Q: What chemical problem does this site on an archaeal Roadblock/LAMTOR2 domain-containing protein pose for a nanobody?

A: It combines a largely hydrophobic helix face with a C-terminal tail and nearby charges of both signs. A binder has to cover greasy surface while accommodating those polar groups. None of these binders has been made or assayed, so structures and outcomes alike are computed.

Q: The target sequence is: MCSLPLVIDALLRPLADLPGVVSVHLIDPDGFVVQTNGQPAGTDEIERWQSLVQTADKEAMTTLVMEQGYLILAPVSLRTLAVKCQRTTNLGAIRRVIKNLEWPA

The starting nanobody is: QVQLQESGGGLVQPGGSLRLSCAASGRTLSTFPVSWFRQAPGKEREFVAVAGRRPPSSFYADSVQGRFTVSRDDAKNTVYLQMNSLKPEDTAVYYCAIVEVLPDGSLEIYWGQGTQVTVSS

With both chains numbered sequentially, without an antibody scheme, how do they meet?

A: The binder's framework residues Phe37, Arg45, Phe47 and Trp111 lie along the target helix, between Ser3 and Arg13. The binder's CDR loops reach that helix, the tail from Glu102 to Ala105, and Arg79 on a strand. Each mutant is built on and compared with the baseline, the best design so far.

Q: Does the binder replacement p.Ser57Asp increase predicted binding, decrease it or leave it unchanged?

A: Predicted binding decreases. Ser57, in CDR2, hydrogen-bonds to the target's Glu102. Aspartate still rests against Glu102 but trades that bond for a neighbouring like charge, which probably repels.

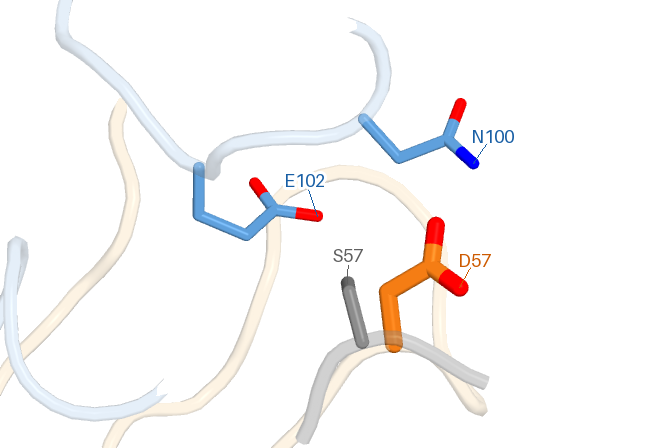
Position 57 in p.Ser57Asp near the target's Asn100 and Glu102, with the old side chain gray, the new one orange and target residues blue. Each close-up shows one of several predicted models, with close polar atoms joined by dashes; the text goes by what most predictions agree on, which may be fewer bonds.

Q: Which bin is p.Val99Ala predicted to fall in: stronger binder, weaker binder or no change?

A: A much weaker binder, by prediction. Val99, in CDR3, nestles among the target's Leu4, Val7, Ile8 and Pro104. The mutant has no reliable binding arrangement to inspect, but alanine may be too small to fill this hydrophobic space.

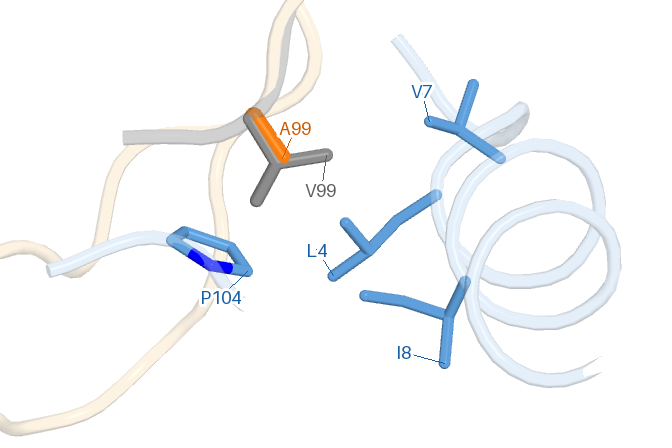
The p.Val99Ala mutant laid onto the baseline pose, with the target's Leu4, Val7, Ile8 and Pro104.

Q: Is p.Phe59Leu predicted to bind less well than the baseline?

A: Yes, far weaker binding is predicted. Phe59, in CDR2, covers the target's Ala10, Leu11 and Pro14. With leucine, no convincing complex emerges. Hydrophobicity alone seems insufficient here, and the broad, flat ring may matter.

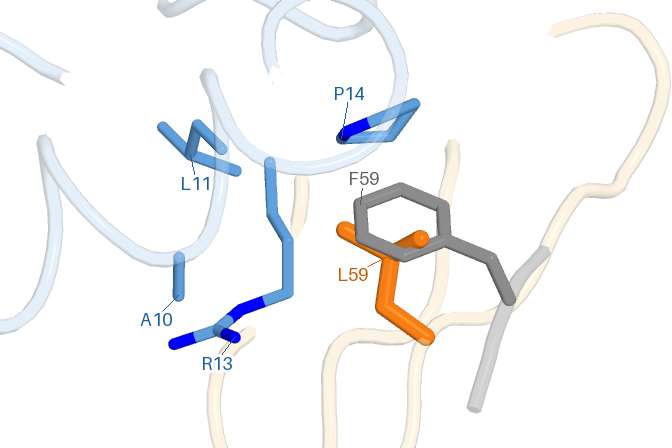
The p.Phe59Leu replacement with the target's Ala10, Leu11, Arg13 and Pro14.

Q: How do p.Arg54Lys and p.Leu107Tyr together affect the computed favourability of binding?

A: It goes down sharply in the prediction. CDR2 residue 54 only grazes the target's Glu102, before and after. In CDR3, Tyr107 keeps leucine's contacts with the target's Leu4 and Arg79 and adds Ile8. Meanwhile, the binder's Phe37 loses the target's Ala10, and its Arg45 loses Leu6. The larger ring might lever the framework off the helix, although neither replacement is isolated.

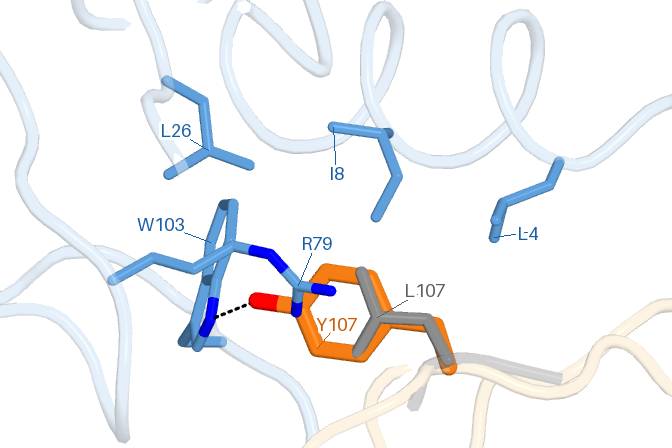
The p.Leu107Tyr replacement with the target's Leu4, Ile8, Leu26, Arg79 and Trp103.

Q: If I drop the mutant with p.Arg53Ser and p.Ser57Arg, do I miss a better predicted binder?

A: No, predicted binding declines steeply. In the baseline, both CDR2 positions hydrogen-bond to the target's Glu102, Arg53 through a backbone bond. The mutant cannot be placed with confidence. Moving the arginine may disrupt that local fit, but the two effects cannot be separated.

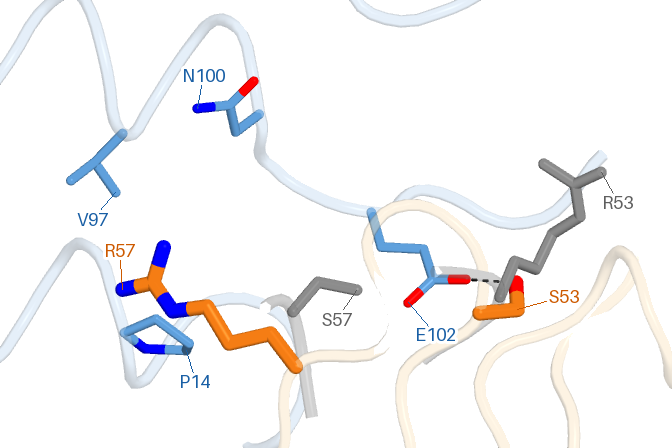
The p.Arg53Ser and p.Ser57Arg replacements with the target's Pro14, Val97, Asn100 and Glu102.

Q: In deciding what to keep, should I expect p.Gly52His to bind worse than the baseline?

A: Yes, it is expected to bind worse. Gly52, in CDR2, scarcely reaches the target's Glu102, whereas histidine presses against it. The binder's Phe59 gains the target's Arg13, but its Ser57 loses hold of Glu102 and its Val50 leaves Leu11. The added bulk seems to displace useful neighbours.

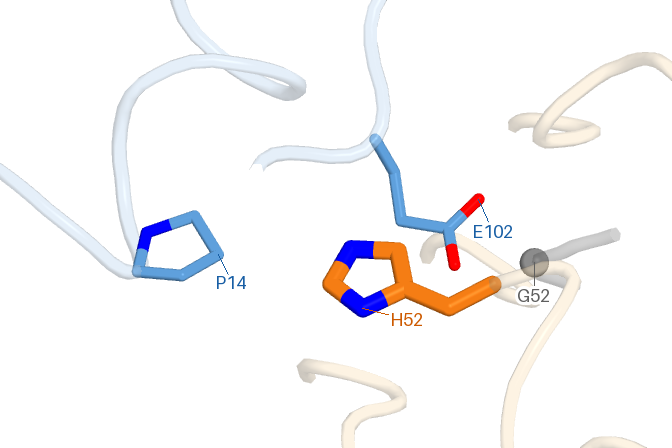
The p.Gly52His replacement with the target's Pro14 and Glu102.

Q: How would you classify the effect of p.Arg53Asn with p.Leu107Tyr?

A: Binding is predicted to decrease greatly. This mutant alters both the binder's Arg53, bonded to the target's Glu102, and its Leu107, lying against Leu4 and Arg79. No dependable pose results. Both Tyr107 mutants fare badly, but each carries a second replacement, so tyrosine is only a suspect.

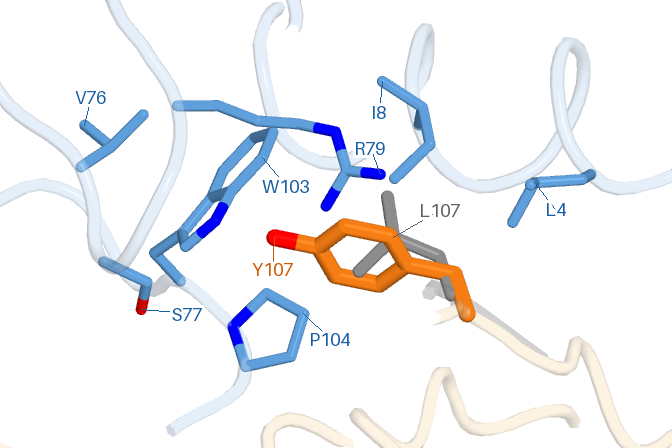
The p.Leu107Tyr replacement laid onto the baseline pose, with target residues including Leu4, Ile8 and Arg79.

Q: Is p.Val99Leu predicted to be a stronger binder, a weaker binder or no different?

A: A stronger binder, as modelled, and it becomes the baseline. Leucine keeps the target's Pro104 and exchanges Leu4, Val7 and Ile8 for Leu11 and Trp103. The binder's Pro33 gains Pro104, while its Val101 loses Ala105. The longer side chain plausibly bridges helix and tail better. In this baseline, the binder's Arg53 also forms a salt bridge with Glu102 and a hydrogen bond to the backbone of Trp103.

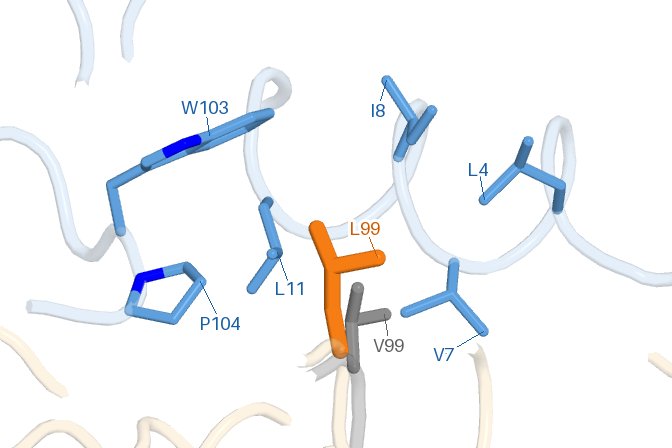
The p.Val99Leu replacement with the target's Leu4, Val7, Ile8, Leu11, Trp103 and Pro104.

Q: Is weaker binding predicted for p.Leu99Asp?

A: Yes, much weaker binding is predicted. The binder adopts a different pose. Instead of touching the target's Leu11, Trp103 and Pro104, Asp99 hydrogen-bonds to Ser77 and the backbone of Leu78, and forms a salt bridge with Arg79. Burying a carboxylate in the original greasy space is presumably costly, and the new bonds do not compensate.

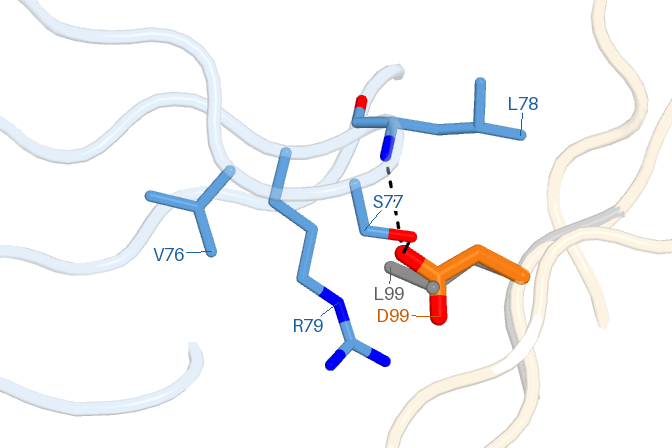
The p.Leu99Asp replacement with the earlier binder laid onto the new pose, beside the target's Val76, Ser77, Leu78 and Arg79.

Q: What does p.Gly52Leu do to the modelled thermodynamics of binding?

A: Computed favourability falls a long way. Leucine reaches the target's Pro14, and the binder's Ile109 picks up Ser3. However, the binder's Arg53 loses its salt bridge to Glu102, Val50 loses Leu11, and Pro33 loses Trp103. Together with the histidine result, this suggests little room for bulk at position 52.

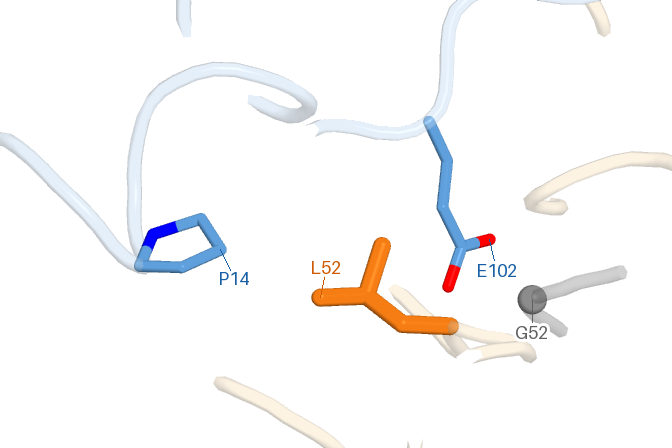
The p.Gly52Leu replacement with the target's Pro14 and Glu102.

Q: I'm tempted to drop p.Arg53Gly with p.Val101Phe. Would that discard a mutant predicted to bind better?

A: No, expected binding is far poorer, with no credible pose. Glycine removes the side chain that pairs with the target's Glu102. Phenylalanine adds bulk in CDR3, where Val101 only brushes the target's Ser77, Trp103 and Pro104. Either could be responsible.

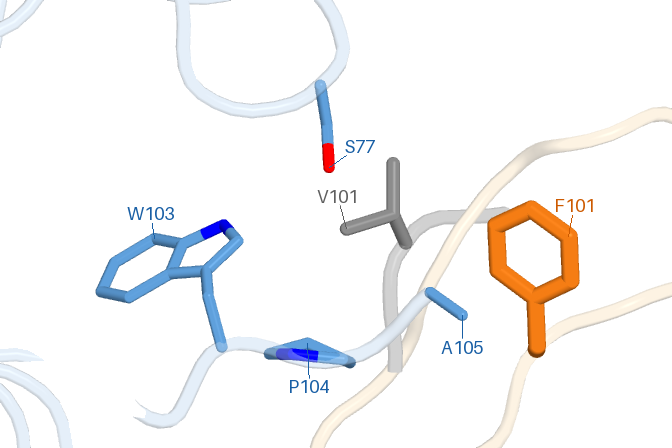
The p.Val101Phe replacement laid onto the baseline pose, with the target's Ser77, Trp103, Pro104 and Ala105.

Q: Is p.Thr31His with p.Leu107Asp expected to bind worse than the baseline?

A: Yes, it is predicted to be much worse, and its placement is uncertain. Thr31, in CDR1, lightly touches the target's Pro104 and Ala105. Aspartate at 107 might pair with the target's Arg79, but it puts charge beside Leu4 where leucine offers hydrophobic cover. That is a plausible cost, though histidine may contribute.

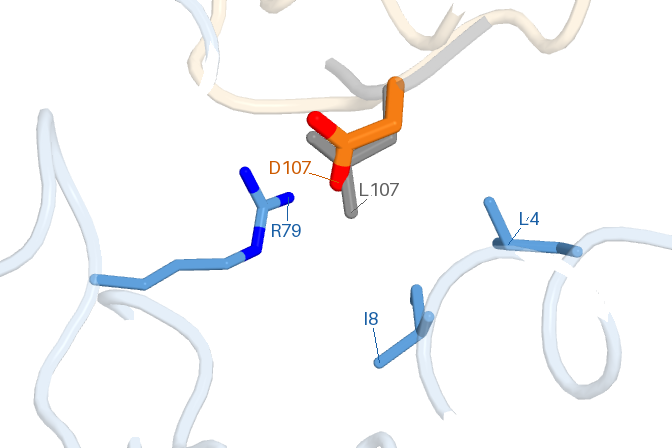
The p.Leu107Asp replacement laid onto the baseline pose, with the target's Leu4, Ile8 and Arg79.

Q: Is computed binding increased, decreased or unchanged with p.Pro55Ser and p.Pro56Glu?

A: Essentially unchanged in the prediction, so the baseline stays. Neither CDR2 position makes lasting contact with the target, before or after, which probably explains the tolerance.

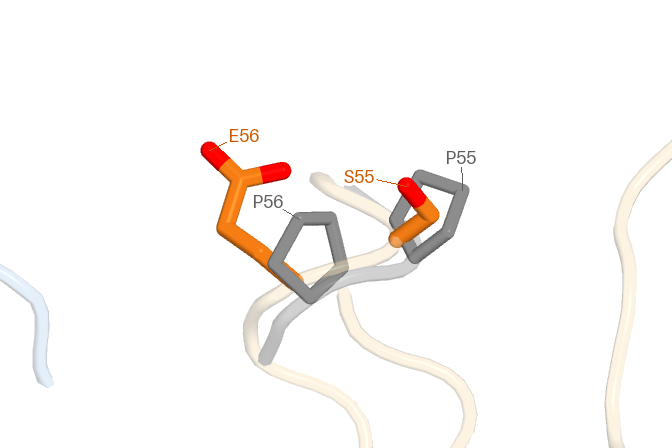
The p.Pro55Ser and p.Pro56Glu replacements, with no target residue close enough to draw.

Q: Where do the predictions sort p.Thr31Arg: stronger, weaker or no change?

A: No appreciable change is predicted, and it is not carried forward. Arginine gives up threonine's faint contact with the target's Pro104 and Ala105, while the binder's Ile109 gains Ser3. The side chain at 31 seems to contribute little in this baseline.

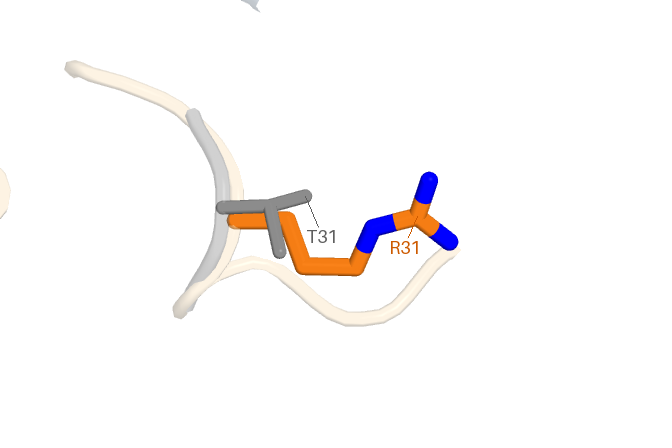
The p.Thr31Arg replacement, with no target residue near enough to be shown.

Q: Is p.Thr28Pro with p.Ile109Ala expected to bind less well?

A: No, better binding is predicted, and both enter the baseline. CDR1 residue 28 has no persistent target contact in either form. In CDR3, Ala109 retains isoleucine's contacts with the target's Leu4 and Val7. The binder's Thr31 gains a backbone-to-backbone hydrogen bond with Ala105, Val50 gains Ala10, and Leu99 gains Ile8, although Phe59 loses Leu11. Proline may steady CDR1, or alanine may allow closer seating; the credit cannot be divided.

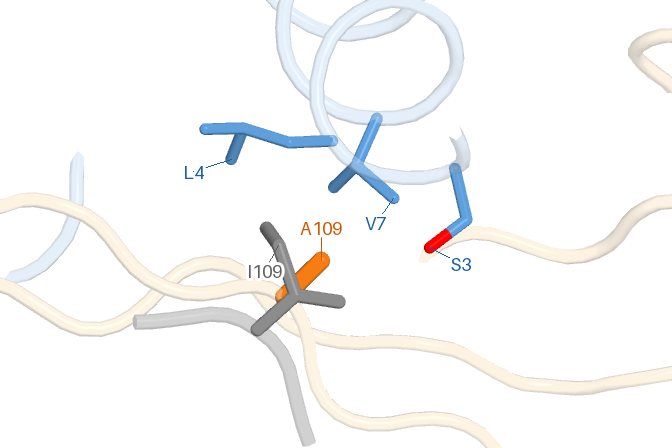
The p.Ile109Ala replacement with the target's Ser3, Leu4 and Val7.

Q: How is predicted binding favourability affected by p.Thr31Trp with p.Pro33Tyr?

A: It drops markedly in the model. Trp31 loses the backbone bond to the target's Ala105. Tyr33, also in CDR1, keeps Leu11 and Glu102 and hydrogen-bonds to the backbone of Asn100, but gives up proline's contacts with Trp103 and Pro104. The binder's Arg53 and Ser57 lose hydrogen bonds to the tail and Val50 leaves Leu11, despite some new packing by Arg53 and Phe59. One or both large rings may crowd the tail.

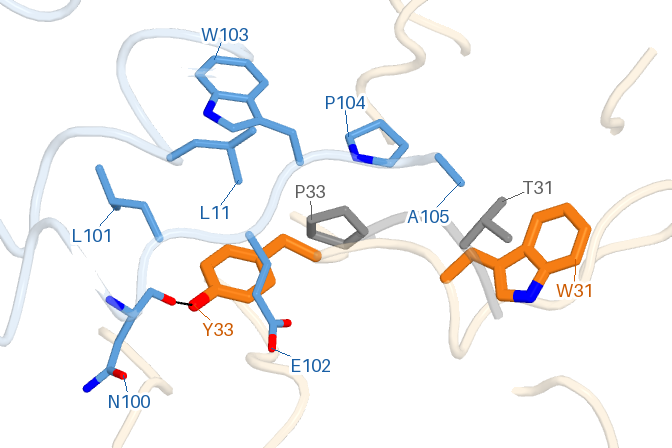
The p.Pro33Tyr and p.Thr31Trp replacements with the target's Leu11 and Asn100 through Ala105.

Q: Which design is best overall?

A: The one carrying p.Thr28Pro, p.Val99Leu and p.Ile109Ala. It has a confidently modelled interface and is predicted to bind far better than the start.

Its sequence is: QVQLQESGGGLVQPGGSLRLSCAASGRPLSTFPVSWFRQAPGKEREFVAVAGRRPPSSFYADSVQGRFTVSRDDAKNTVYLQMNSLKPEDTAVYYCAILEVLPDGSLEAYWGQGTQVTVSS

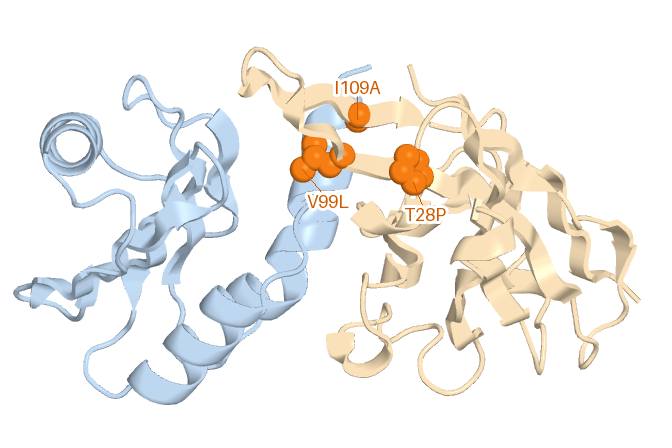
The whole final complex, with the target pale blue, the binder pale orange and side chains that differ from the start as orange spheres.

Q: What does this target want from a binder?

A: The predictions favour well-fitted hydrophobic cover. On the binder, that means leucine at 99 between the target's helix and tail, and an aromatic ring at 59 over Ala10 and Pro14. Phe37, Arg45, Phe47, Val50 and Trp111 also line the helix, though none is varied here.

The best design holds the tail with compact Pro33, the backbone of Thr31, and Arg53 and Ser57 bonded to the target's Glu102. Leu107 lies against the target's Leu4 and Arg79, and Ala109 suffices beside Leu4 and Val7. Support for these choices at 31, 33, 53, 107 and 109 comes from contacts and paired replacements. Positions 55 and 56 appear permissive.

The predictions argue against bulk at 52, a negative charge at 57, leucine at 59, and either alanine or aspartate at 99. They favour preserving the joint grip on helix and tail over gaining a new contact at its expense.